Researcher: The target is a carrier domain-containing protein from Nocardia asteroides.

Target sequence: MTHAELVSKLVEILGEVTEGAVPPNVDTTGPQSIRALKLTSVKLLAFMVEVEDVLGIEWDDDMAPDTTASFEALAGYIYRQQQEAGAR

Starting minibinder: SREELREAIRRLYRKVSDELERLGGNLSIEEQVKVVESYMKPYLSKEDIEKIKKEVLKDTDENDPLATFRVILKLISRMLELKVKIQKEKQ

The two are predicted to dock like this:
């Protein structure tokens, strides 16, 4: 998937996990776009679990804190992991 | 195998996430950690559990939801990795 498609997919998943509280037109720009939503840690965990199930990725134990603070950073992490898997 | 470890980690992520949602949305980090402990107590000694908790919770901002869920993910993966390591050493 492209980076832009991953951002869209993340918004879709987050909308499902939050039962519509995060709308499809949410602002995905900037380094704090997920943090700005002020989600609980329980909802953030549910989001990450669903992303792993849908996209078949592995969360790195050592992910940088900023990776999960924005849609763009998180999509970048997923994109890089998919490229590494495809290169094999 | 690595694939079996990753699948066990995914399953426990899901079980913990479902239990946390059932318990309610405003759980403290301490309450969330206890849920992870409850799943791992049959497999790990209390000493090993406390050692991992100390390492993972070091320097964590308990008031930052982004830090909190990352702690929970780390606890799950590190505890399951240790369980598998112990089982391999017994073979």

Modeller: All structures and changes in binding described here are computed; none has been measured.

Researcher: What does Y13F+V16M+S17A do in the first round?

Modeller: Predicted affinity falls sharply. In the binder's first helix, Phe13 keeps tyrosine's contacts with target Val49 and Glu52 and adds Leu45 and Trp59. Ala17 also reaches Val49, while Met16 finds no lasting partner. Binder Arg6 loses its salt bridge to target Glu52, and binder Leu20 leaves target Val42. Such losses may outweigh the new packing, but no single change can be blamed.

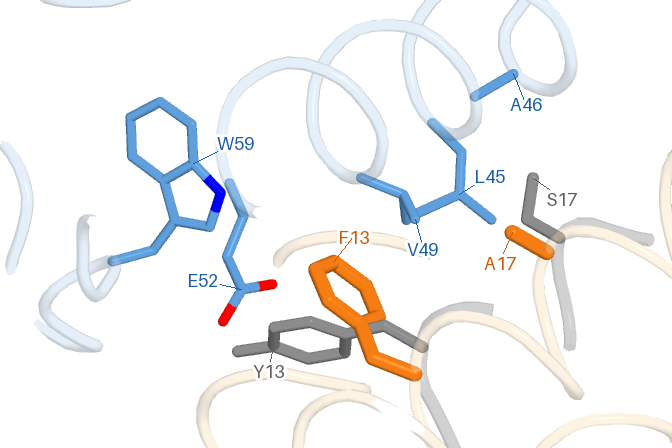
Y13F and S17A near target Leu45, Val49, Glu52 and Trp59, with old side chains gray, new ones orange and target residues blue. Throughout, dashed lines are the polar contacts of just the one model drawn; only those that persist from model to model count as bonds in the text.

Researcher: And Q32W, in the second helix?

Modeller: It ranks far worse. Binder Gln32 hydrogen-bonds to target Ser41. Tryptophan trades that bond for packing against Ser41, Val42 and Leu45, and salt bridges to target Glu50 and Lys43 disappear. The bulky ring may disturb the binder's seating.

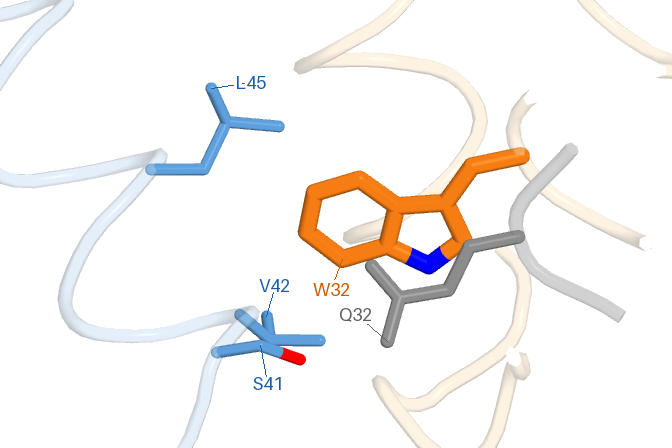
Q32W beside target Ser41, Val42 and Leu45.

Researcher: What about T68V, in the fourth helix?

Modeller: That is expected to reduce affinity greatly. Binder Thr68 rests against target Ser41, whereas valine, similar in shape but lacking the hydroxyl, has no stable contact here. Nearby, binder Asp64 and Leu66 both let go of target Arg35, suggesting a local shift.

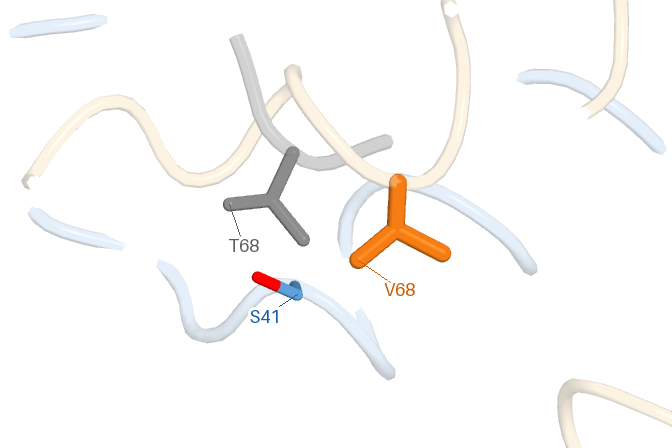
T68V beside target Ser41.

Researcher: How does Y13R+L80I+E81K fare?

Modeller: It is predicted to bind more tightly and becomes the reference. Binder Tyr13 lay against target Val49 and Glu52; arginine forms a salt bridge with Glu52 instead. In the fourth helix, Lys81 pairs with target Asp61, where glutamate had no partner. Position 80 stays off the interface. Positive charge plausibly suits this acidic surface, though the changes share the credit.

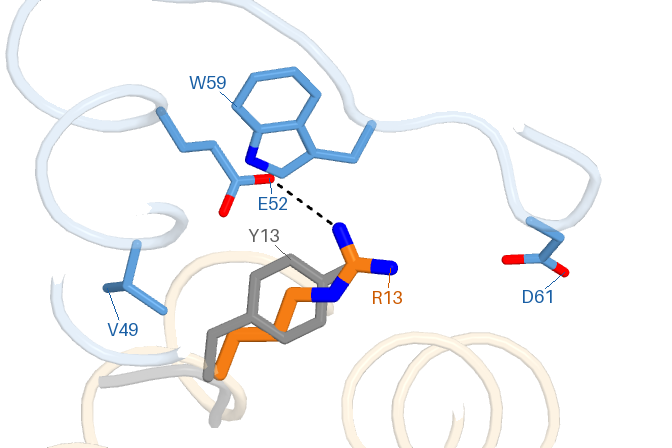
Y13R with target Val49, Glu52, Trp59 and Asp61.

Researcher: What happens with L27G+R70M+I72L?

Modeller: Predicted affinity falls. Binder Arg70 hydrogen-bonded to the backbone of target Met63 and touched target Pro65; methionine merely lies against Met63. Binder Leu72 meets target Leu45 more loosely than isoleucine did. Loop position 27 has no lasting target contact either way, though glycine could add flexibility. Any of these might contribute.

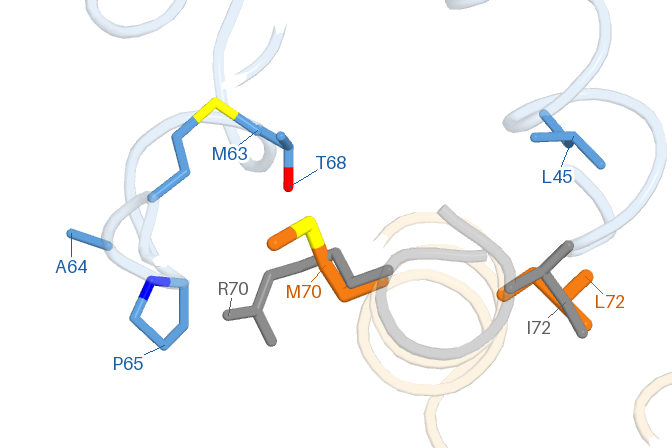
R70M and I72L among target Leu45, Met63, Ala64, Pro65 and Thr68.

Researcher: And R10Y+L20I+L73E?

Modeller: It is predicted to bind much more weakly. Binder Tyr10 touches target Glu52 and Asp53 but cannot make arginine's salt bridge to Asp53. Glu73 gives up leucine's packing with target Leu45 and Met48, only grazing Trp59, while Ile20 keeps the contact with target Val42. Losing a charge pair and placing an acid by a hydrophobic patch are both plausible costs.

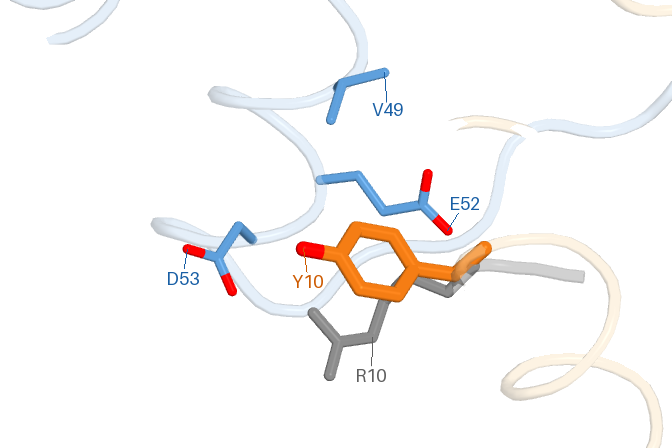
R10Y near target Val49, Glu52 and Asp53.

Researcher: What does S77A do?

Modeller: Predicted affinity holds about level, and the reference stays. Alanine cannot make the hydrogen bond from binder Ser77 to target Asp61, and binder Lys81 loses its salt bridge there too. Neither link seems essential, perhaps because water competes for such polar groups.

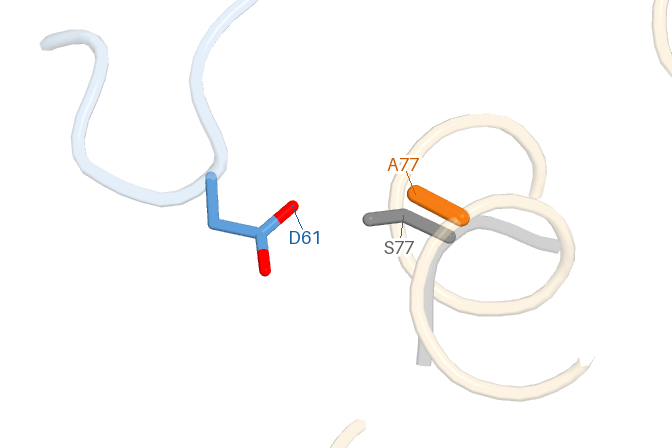
S77A beside target Asp61.

Researcher: How about G25D+T68V?

Modeller: This pair is expected to enhance affinity, and it becomes the reference. Binder Gly25, in a loop, only skimmed target Thr40 and Val42; aspartate reaches target Lys43 and forms a salt bridge. Binder Val68 now keeps the contact with target Ser41. Since T68V ranked far worse in the starting design, Asp25 is the likelier source of the gain, but the background differs and aspartate is never tried alone.

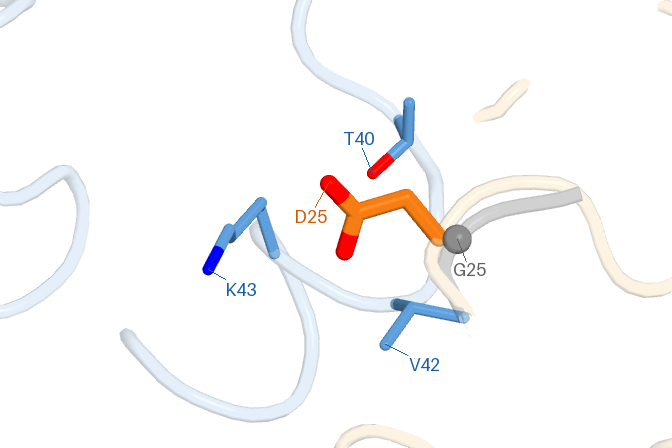
G25D near target Thr40, Val42 and Lys43.

Researcher: What about I72L by itself?

Modeller: Predicted affinity drops steeply. Both side chains only brush target Leu45, so direct contact does not explain it. Binder Glu21 loses its salt bridge to target Lys43, and binder Asp25 loses its packing there. Leucine's different branching may alter how the binder's helices sit together.

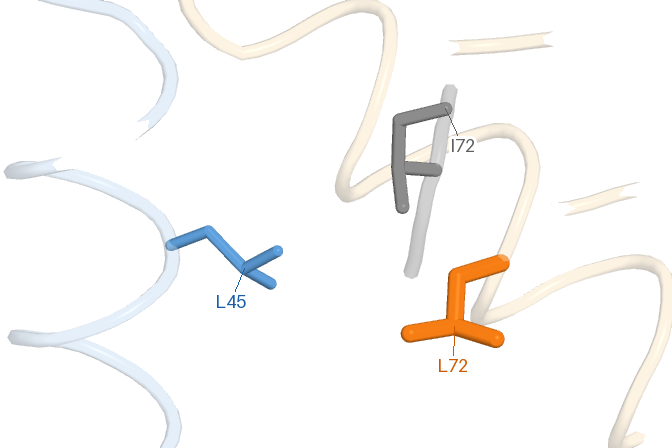
I72L beside target Leu45.

Researcher: And R14L+P65G?

Modeller: It ranks worse. Binder Arg14 lay across target Val49 and formed salt bridges with Glu50 and Asp53; leucine retains only a faint touch on Val49. Binder Pro65 sat against target Thr40 and Ser41, which glycine scarcely meets. Lost charge pairing and a floppier start to the fourth helix could both matter.

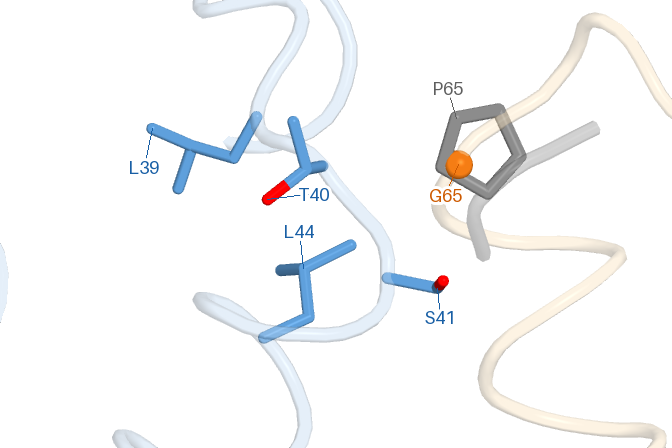
P65G near target Leu39, Thr40, Ser41 and Leu44.

Researcher: What comes of D25Y+R70F+K74T?

Modeller: The design is predicted to bind more weakly. Binder Tyr25 swaps the salt bridge to target Lys43 for a hydrogen bond and adds contact with Val42. Phe70 touches target Met63 but loses arginine's bonds to the Met63 and Ala64 backbone. Thr74 meets target Asp61 more closely than lysine did. Removing charged side chains may be the cost, though their effects cannot be separated.

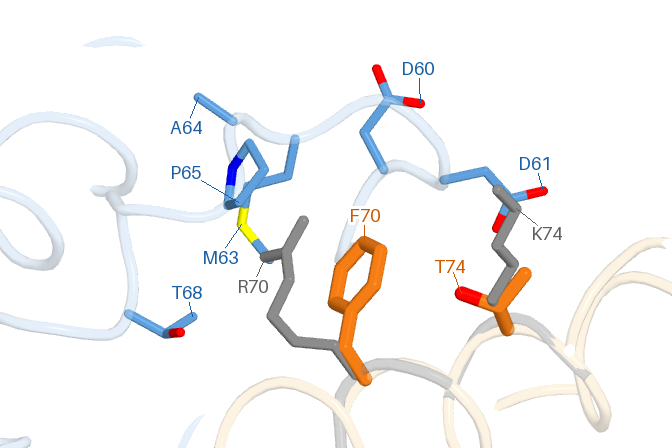
R70F and K74T near target Asp61, Met63, Ala64 and Pro65.

Researcher: What about R2N+R14Y+S17Y, all in the first helix?

Modeller: It ranks much worse. Binder Asn2 loses arginine's salt bridge to target Glu58. Tyr14 keeps contact with target Val49 and hydrogen-bonds to Asp53, but the salt bridges to Glu50 and Asp53 go. Tyr17 meets target Ala46 instead of serine's partners, Leu45 and Val49. Lost charges and crowding at position 17 are both reasonable suspects.

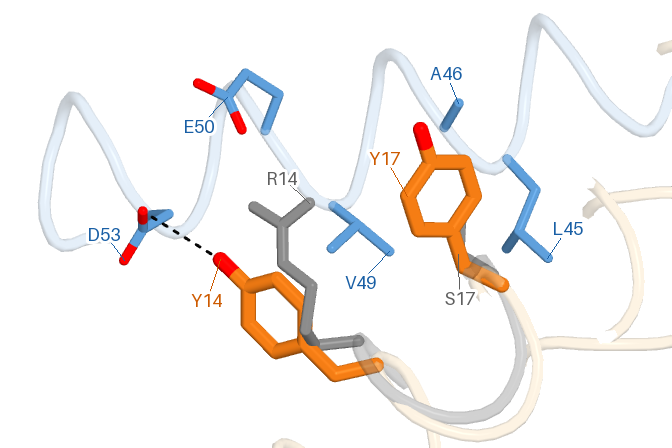
R14Y and S17Y facing target Leu45, Ala46, Val49, Glu50 and Asp53.

Researcher: And L73N?

Modeller: It ranks about the same, so it is not kept. Binder Leu73 rested on target Leu45, while asparagine only grazes Leu45 and Trp59. Binder Arg13 gains contact with target Leu45, Val49 and Trp59, which may compensate. Position 73 apparently need not be hydrophobic.

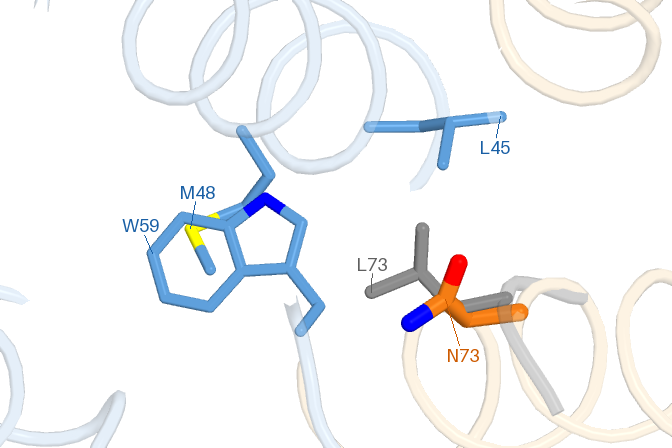
L73N near target Leu45, Met48 and Trp59.

Researcher: How does D25E+I72V compare?

Modeller: Predicted affinity is essentially unchanged, leaving the reference in place. Binder Glu25 touches target Thr40 and Lys43 without aspartate's salt bridge, so that exact pairing seems optional. Val72 brushes target Leu45 as isoleucine did. Unlike leucine, valine shares isoleucine's branching near the backbone, which may be why it is tolerated.

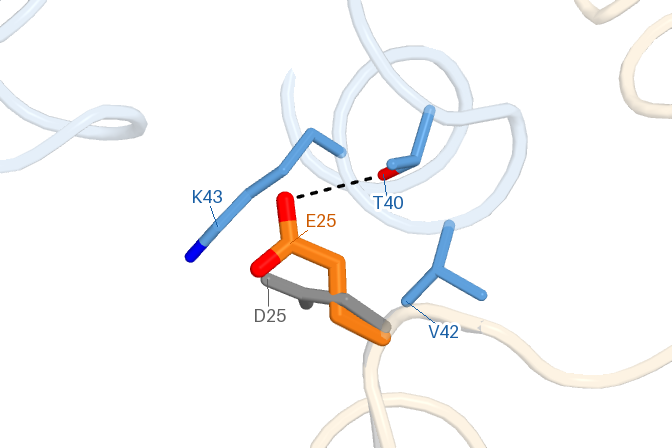
D25E near target Thr40, Val42 and Lys43.

Researcher: What does F69M do?

Modeller: Predicted affinity rises, making this the reference. Binder Met69 keeps phenylalanine's contacts with target Leu44, Leu45, Met48 and Thr68, dropping Ser41. Binder Leu66 and Arg70 also settle against target Thr68, although Arg70 loses its backbone hydrogen bonds. A flexible chain probably fits this largely hydrophobic patch better than a rigid ring.

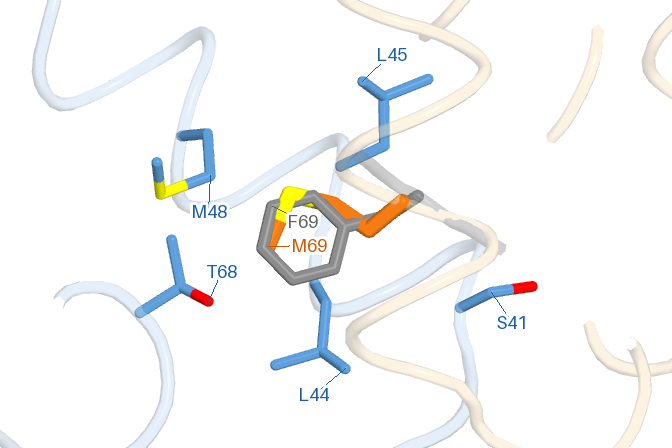
F69M among target Ser41, Leu44, Leu45, Met48 and Thr68.

Researcher: And R78K?

Modeller: It ranks neither better nor worse, and arginine stays. Binder Arg78 forms salt bridges with target Asp61 and Asp62, while the shorter lysine holds neither. Those bridges seem to add little, or keeping a positive charge nearby may be enough.

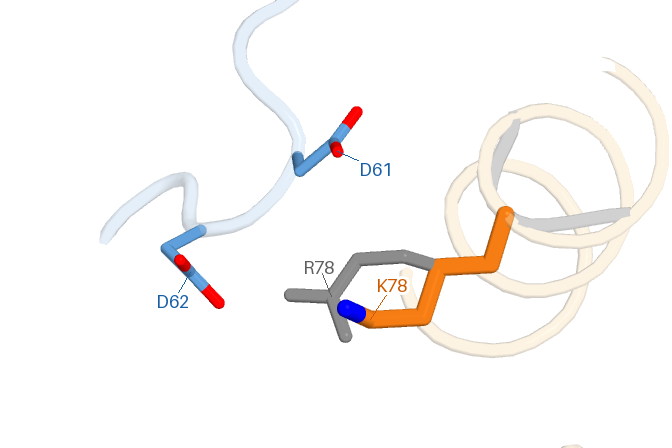
R78K near target Asp61 and Asp62.

Researcher: Which design is best overall?

Modeller: The one carrying Y13R+G25D+T68V+F69M+L80I+E81K. It ranks far better than the start, and its interface is predicted with confidence.

Final sequence: SREELREAIRRLRRKVSDELERLGDNLSIEEQVKVVESYMKPYLSKEDIEKIKKEVLKDTDENDPLAVMRVILKLISRMIKLKVKIQKEKQ

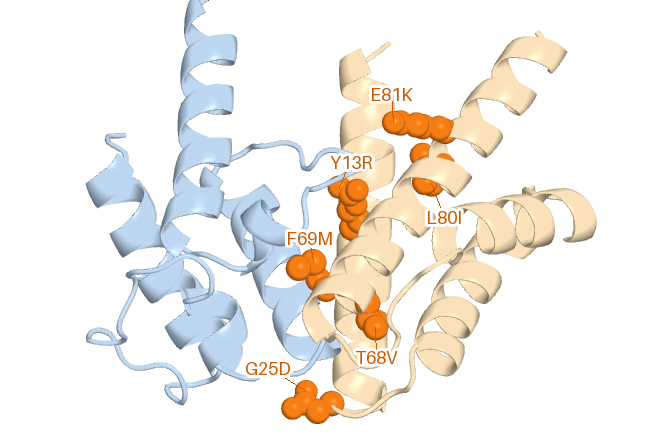
The whole final complex, with the target pale blue, the binder pale orange and side chains that differ from the start as orange spheres.

Researcher: What does this target want from a binder?

Modeller: The predictions favor a hydrophobic center bordered by complementary charges. Binder Leu66, Met69, Ile72 and Leu73 cover the patch around target Leu44, Leu45 and Met48. Methionine is preferred to phenylalanine at 69, position 72 seems to suit isoleucine or valine, and 73 tolerates asparagine.

Along the first helix, they favor arginines at 2, 6, 10, 13 and 14, facing target Glu58, Glu52, Asp53 and Glu50, though that evidence comes from combined changes. Acidic binder residues at 21 and 25 suit target Lys43, and Gln32 supplies a hydrogen bond to target Ser41. The binder's polar links to target Asp61 and Asp62 look more negotiable.

The predictions argue against tryptophan at binder position 32 and leucine at 72, and leave valine at 68 dependent on context. Less certainly, they disfavor uncharged replacements for binder Arg10, Arg14 or Arg70, a large ring at 17, glycine at 65 and an acid at 73.